The target is pyridoxamine 5'-phosphate oxidase from the Terrabacteria group.

Target sequence: MNDPRLQTDRNVWLATVRPNGKPHLIPIWFVWHTEKFYICTEGKSVKIKNLKANPLVSISLEDGNKPVIAEGTATLIERPYPDDVAALFQQKYNWNINNVDTEGSYTVLIEIAPQKWLNWQS

Starting minibinder sequence: SEERIYVIRRLLSILFNAVDAKEEGLINEKEIEETRQRLIRIVKRYLRENPEERDEFMLEILRMLEEGVDLKEVYERLAEEGIEAPI

Structure prediction before any mutation:
Amino acid sequence: MNDPRLQTDRNVWLATVRPNGKPHLIPIWFVWHTEKFYICTEGKSVKIKNLKANPLVSISLEDGNKPVIAEGTATLIERPYPDDVAALFQQKYNWNINNVDTEGSYTVLIEIAPQKWLNWQS
Amino acid sequence: SEERIYVIRRLLSILFNAVDAKEEGLINEKEIEETRQRLIRIVKRYLRENPEERDEFMLEILRMLEEGVDLKEVYERLAEEGIEAPI
């Protein structure tokens, strides 16, 4: 997948599933790197509780008229985060995800490997 | 300024996650208070480093935090700036 919005869009919509089956859908910052989505988030969050119980996700870029949608699985990564991913967050958001003094509660990096793309024709 | 936008987006992210987690019963009042103190430090640092901004809005946010205003209400007040929030 090489849509340029994977580099320029500020947010994705991330869908996870609660243990009881109820969906959870939120907007979140991401980087696209090596054919995967990366999301850094707080370890004590609904999305992480959901992913620990069920790693299946759906993820979408922002524009519903030209959809870029992936279904895939999440892997949860703990610090230290890969330098190349951290550099991309620094470049895109001016956010140093490895700074434990300022980002200490951001104890999870979600790596999402797309398994299926749901796209409309352009 | 770019720094102001970044700080507001950062505060919105922290507040959203905390309110969401509290409503789901994932964090307790002690963890909410820890989050409040972290938000206070972020806002104080911004104000200290940017005195020329005369940022009355961020001073209001700081006052709300220090007075113990519910974090959901703080989130709602911040969201009124119309800045896209990272979650």

All structures and binding effects here are model predictions, and experiments might show something different.

## Mutant 1: Y6W + E24K

Y6W + E24K ranks lower than the starting design, which remains the parent. On the binder's first helix, Y6 only grazes the target, while E24 forms a salt bridge with target R18. The mutant cannot be placed reliably. Lysine beside R18 would turn attraction into repulsion, though the bulky tryptophan may also contribute.

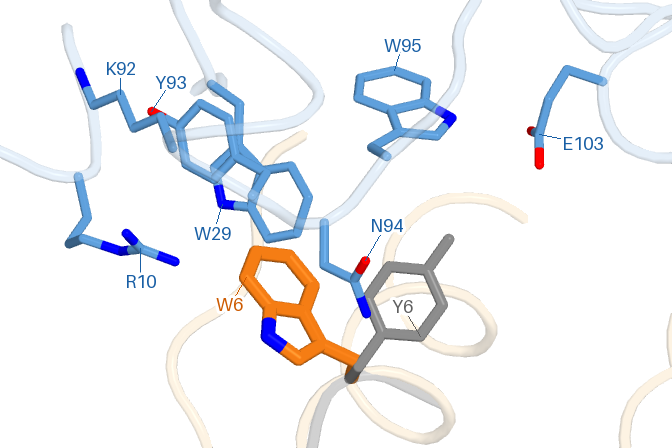
Y6W overlaid on the parent's pose near target N94, W95 and E103, with the old side chain gray, the new one orange and target residues blue. Only one of the repeated predictions is pictured each time, with dashes for its possible hydrogen bonds; only those that persist from model to model count as bonds in the text.

## Mutant 2: S13L + E31D

S13L + E31D comes out behind in the prediction. In the parent, S13 hydrogen-bonds to target Y106 and E31 pairs with target K44. Leucine has no hydroxyl and aspartate has a shorter reach, but without a trustworthy pose either explanation is conjecture.

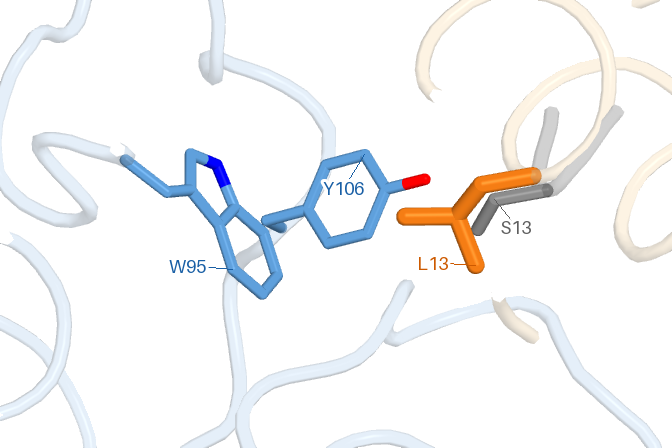
S13L beside target W95 and Y106.

## Mutant 3: Y6F + A85I

Y6F + A85I ranks level with the parent and is not kept. Binder F6 rests against target N94 and W95, which tyrosine only brushed, while loop position 85 loses its faint touch on target N11. These changes may be minor, or they may cancel.

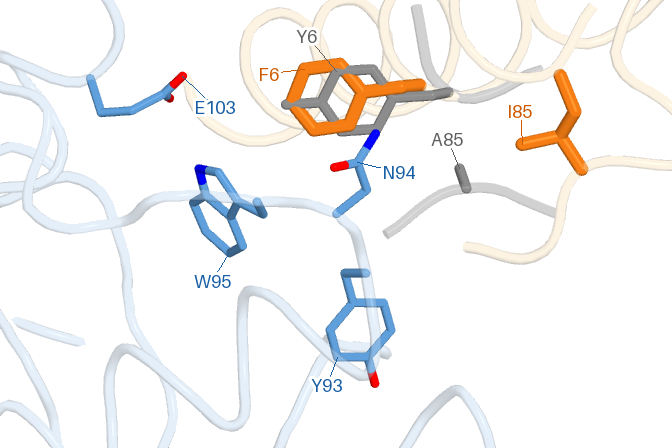
Y6F + A85I with target Y93, N94, W95 and E103.

## Mutant 4: D20Q + I27L

D20Q + I27L makes little difference to the score, so the parent stays. Like aspartate, binder Q20 hydrogen-bonds to target H24 and lies against V46, suggesting that this site needs no negative charge. Binder L27 keeps isoleucine's contact with target K44.

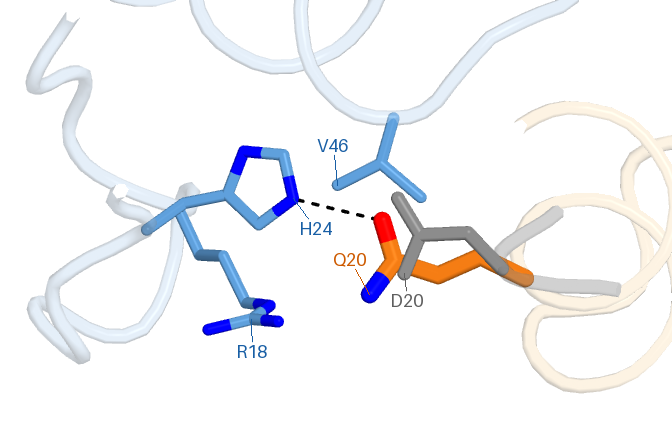
D20Q near target R18, H24 and V46.

## Mutant 5: N17R + I87M

N17R + I87M is a predicted loss. The parent's N17 hydrogen-bonds to target K47, and its terminal I87 sits against target P27 and I28. The mutant's placement is uncertain. Arginine would bring positive charge toward that lysine, and flexible methionine may fit less snugly than isoleucine.

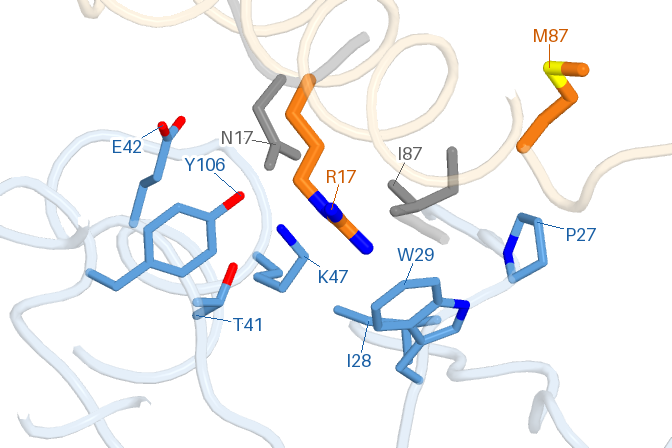
N17R + I87M with target P27, I28 and K47 among the surrounding residues.

## Mutant 6: I27D + E84Y

By the score, I27D + E84Y is inferior to the parent. Binder I27 originally leans on target K44, and binder E84 lightly touches target R10. No dependable pose emerges. Aspartate may sacrifice nonpolar contact with the lysine's carbon chain, while tyrosine removes a negative charge near the arginine.

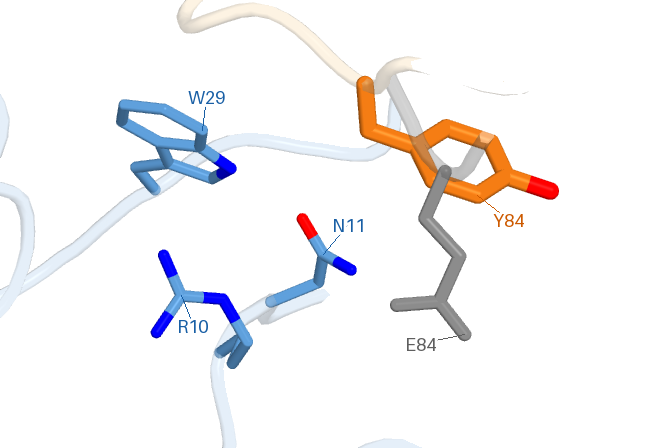
E84Y near target R10, N11 and W29.

## Mutant 7: R9K + N17A

R9K + N17A ranks lower. The parent's R9 lies against target W29, close to the like-charged target R10, and lysine would retain that charge. Alanine at binder position 17 cannot supply the side-chain hydrogen bond to target K47. That is a plausible cost, although the new contacts are unresolved.

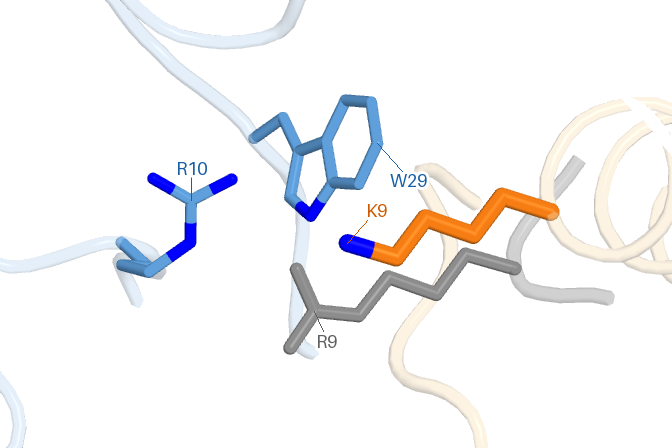
R9K beside target R10 and W29.

## Mutant 8: D20A + E24A

D20A + E24A brings a large predicted loss. In the parent, D20 hydrogen-bonds to target H24, E24 pairs with target R18, and both touch target V46. Two alanines remove both polar groups and shrink the packing surface, which may explain why the model finds no convincing arrangement.

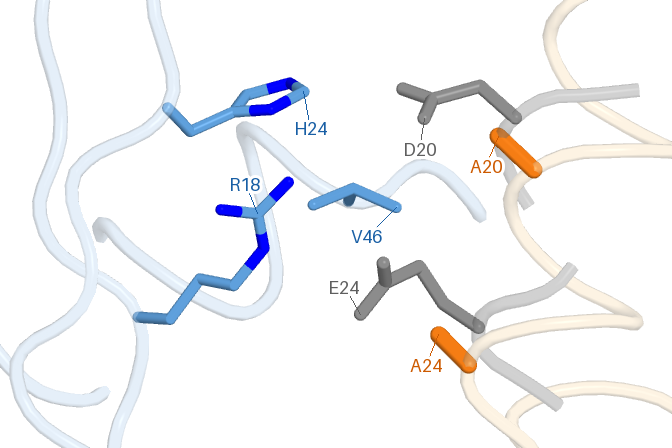
D20A + E24A facing target R18, H24 and V46.

## Mutant 9: A21K + E31D

A21K + E31D falls behind in the prediction. The parent's small A21 scarcely reaches target K44 and V46. Lysine there could repel K44, while shortening binder E31 could strain its salt bridge to the same residue. The pose is unreliable, and although E31D has now appeared in two losses, neither isolates it.

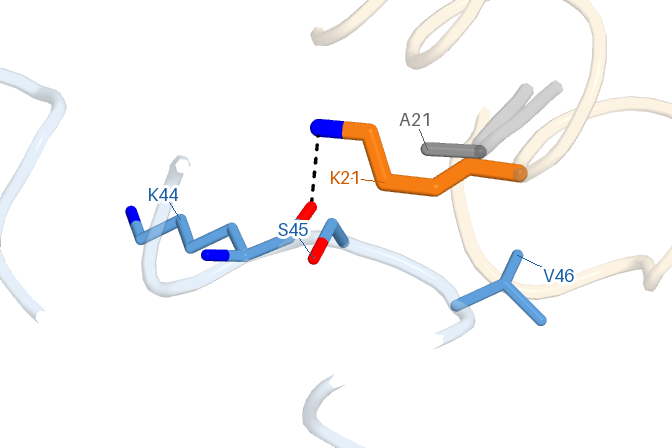
A21K beside target K44, S45 and V46.

## Mutant 10: S13P + R45Y

S13P + R45Y roughly ties with the parent and is set aside. Binder P13 gives up serine's hydrogen bond to target Y106, and binder Y45 loses a glancing contact with target T102. Proline usually disturbs a helix, and the contacts do not explain why it is tolerated here.

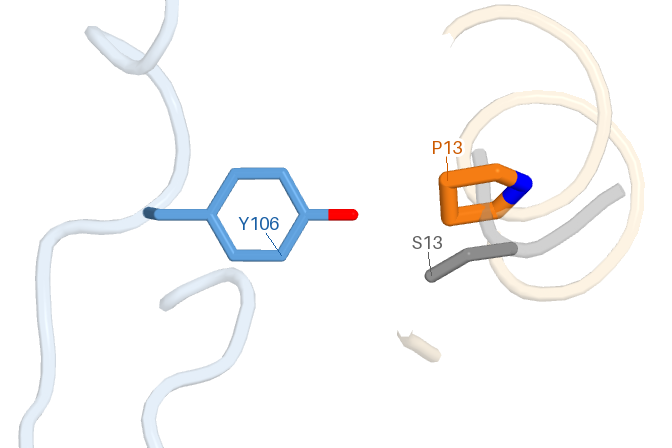
S13P next to target Y106.

## Mutant 11: R38H + R45Q

R38H + R45Q is inferior by the score. On the parent's second helix, R38 forms a salt bridge with target E42 and a hydrogen bond with target S105, whereas R45 hardly engages. The mutant has no reliable pose, but histidine, shorter and mostly neutral, seems a poor partner for E42.

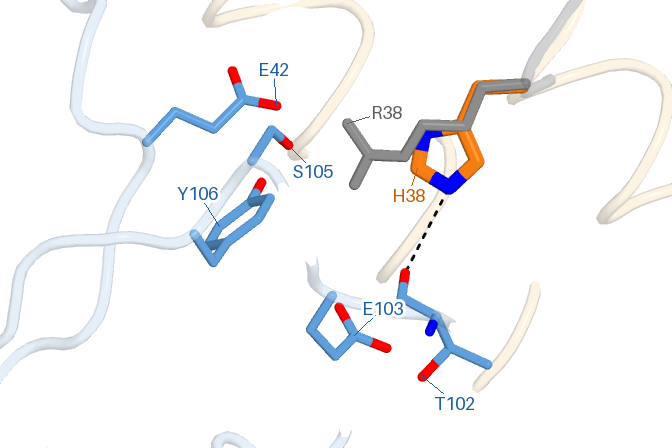
R38H near target E42, E103 and S105.

## Mutant 12: D20E + L26F

D20E + L26F comes out ahead in the prediction and becomes the parent. Binder E20 preserves the hydrogen bond to target H24 and the contact with V46. Binder F26 covers target V46 and K49 but leaves S45, which binder N17 now touches. The aromatic ring may suit these nonpolar carbons, or glutamate may reach H24 more comfortably; their effects cannot be separated.

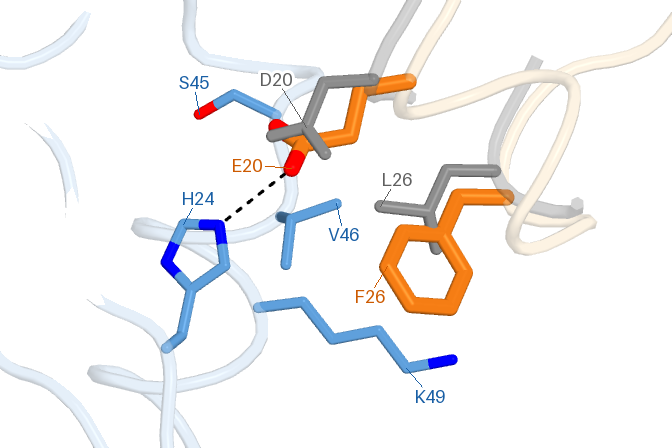
D20E + L26F with target H24, S45, V46 and K49.

## Mutant 13: R10N + A21L

R10N + A21L delivers a large predicted gain, and both mutations are carried forward. Binder position 10 trades contacts with target T102 and E103 for a hydrogen bond to S105, plus a backbone hydrogen bond and packing with Y106. Binder L21 nestles against target K44, S45, V46 and K49, where alanine barely reached.

Elsewhere, binder R9 gains hydrogen bonds to target Y93 and Y106 and no longer sits close to target R10. Binder S13 loses its hydrogen bond and binder E31 its salt bridge. Fuller packing and the rearranged polar contacts probably outweigh these losses.

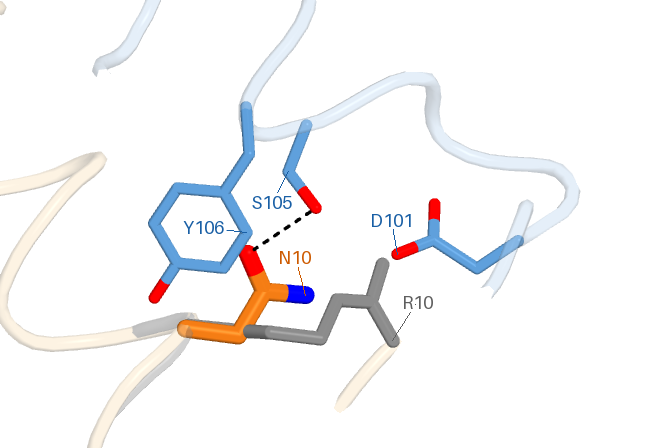
R10N near target D101, S105 and Y106, with the previous binder overlaid on the new pose.

## Mutant 14: Y6F + N17Q

Y6F + N17Q ranks far lower than the new parent. Binder F6 settles on target W95, but binder Q17 loses the hydrogen bond to target K47 and the contact with S45. Binder R9 also loses its new hydrogen bonds. Since Y6F was tolerated in an earlier pair, suspicion falls on glutamine, whose extra carbon may misplace the amide.

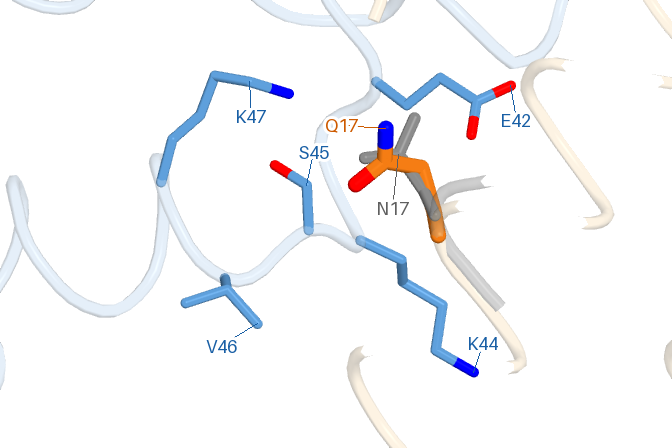
N17Q among target E42, S45 and K47.

## Mutant 15: N17L + R41Y

N17L + R41Y comes out far behind in the prediction. Binder L17 still touches target E42 and S45 but cannot hydrogen-bond to K47. Binder Y41 loses arginine's salt bridge with target E103, and binder R9 again sheds its hydrogen bonds. Retained packing apparently cannot make up for these polar interactions.

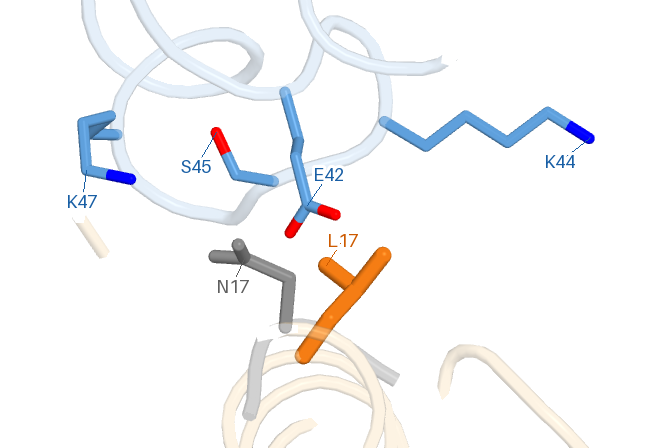
N17L among target E42, K44, S45 and K47.

## Mutant 16: L21M + E24R

The score puts L21M + E24R far below the parent. Binder L21 had fitted against target K44, S45, V46 and K49, and binder E24 had paired with target R18. The new pose is uncertain. As with E24K, charge reversal is a likely cause, though methionine may also disturb the fit.

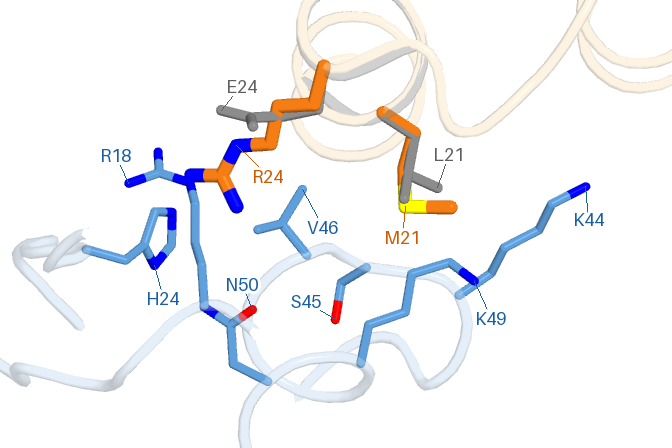
L21M + E24R overlaid on the parent's pose near target R18, K44, V46 and K49.

## Mutant 17: L12K + E84N

L12K + E84N ranks higher and takes over as the parent. Binder position 12 makes no lasting target contact before or after. Binder N84 gives up glutamate's salt bridge to target R10 and only skims W29. Elsewhere, binder Y6 gains contact with target N99 and binder N10 with target G104 and the S105 backbone, while binder R41 and R45 lose some contact. The benefit may be indirect, since contacts at the mutated sites do not explain it.

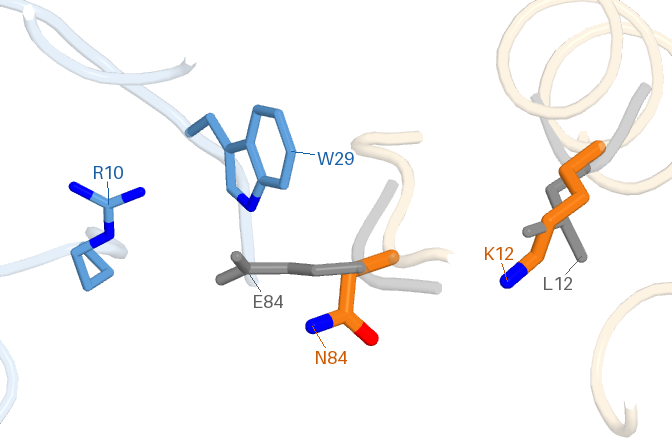
L12K + E84N with target R10 and W29.

## Mutant 18: N28D + N84E

N28D + N84E leaves the ranking essentially unchanged and is not adopted. Binder position 28 has no persistent target contact in either form, and restored E84 rests on target W29 again. This hints that L12K mattered more in the preceding gain, although the accompanying N28D prevents a clean comparison.

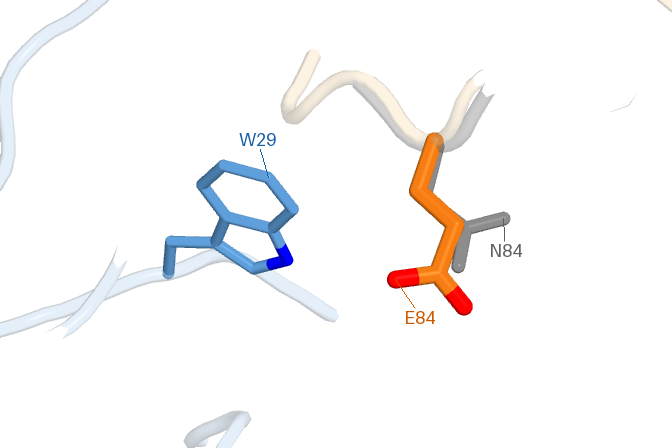
N84E beside target W29.

## Mutant 19: Y6S + E20F

Y6S + E20F is far inferior by the score. The parent's Y6 lies against target N99, while its E20 hydrogen-bonds to target H24 and touches V46. The model cannot settle on a pose. Phenylalanine would forfeit that hydrogen bond and serine would offer less packing surface, so both may contribute.

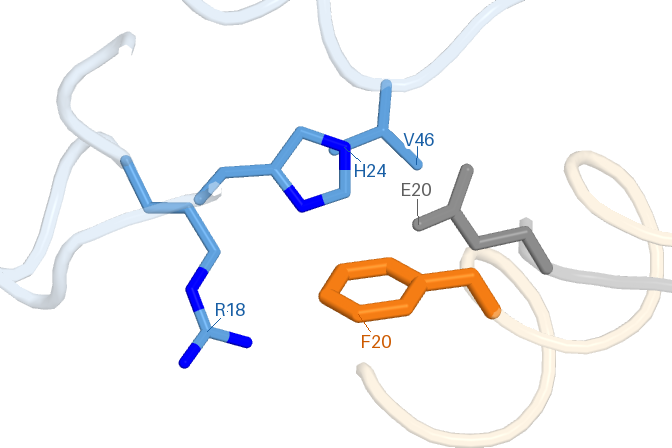
E20F near target R18, H24 and V46.

## The resulting design

The best design is mutant 17, which carries R10N + L12K + D20E + A21L + L26F + E84N. It ranks far higher than the start, and its interface is predicted with confidence.

Final sequence: SEERIYVIRNLKSILFNAVELKEEGFINEKEIEETRQRLIRIVKRYLRENPEERDEFMLEILRMLEEGVDLKEVYERLAEEGINAPI

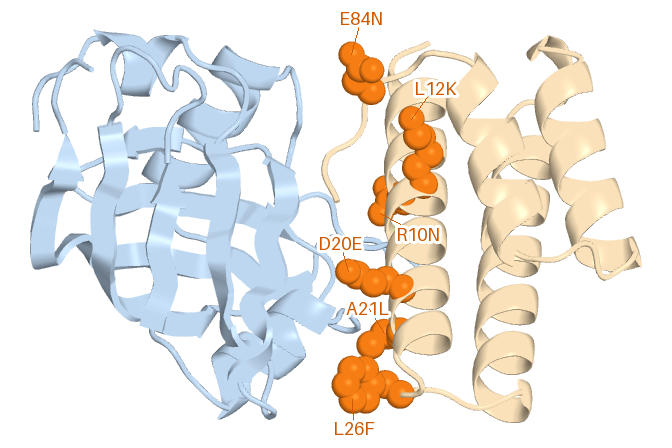
The whole final complex, with the target pale blue, the binder pale orange and side chains that differ from the start as orange spheres.

## What this target wants

The predictions favor a first helix that combines nonpolar packing with well-placed polar groups. Binder L21 and the neighboring loop's F26 cover the patch around target V46 and K49. Beside it, the binder does best with asparagine at 17 for target K47, a hydrogen-bonding side chain at 20 for target H24, and glutamate at 24 for target R18.

Farther along the interface, binder R9 meets target W29, and the small polar N10 and S13 engage the target loop around S105 and Y106. On the second helix, binder R38, R41 and R45 pair with target E42, E103 and D101, respectively. The binder's tail adds nonpolar contact through P86 on target W29, W95 and Y106, and I87 on target I26.

The predictions disfavor replacing binder N17, placing positive charge at 24, making 20 nonpolar, or giving up the arginines at 38 and 41. Because the mutations come in pairs, each preference is an inference, best supported at positions 17, 20 and 24, where different mutants agree.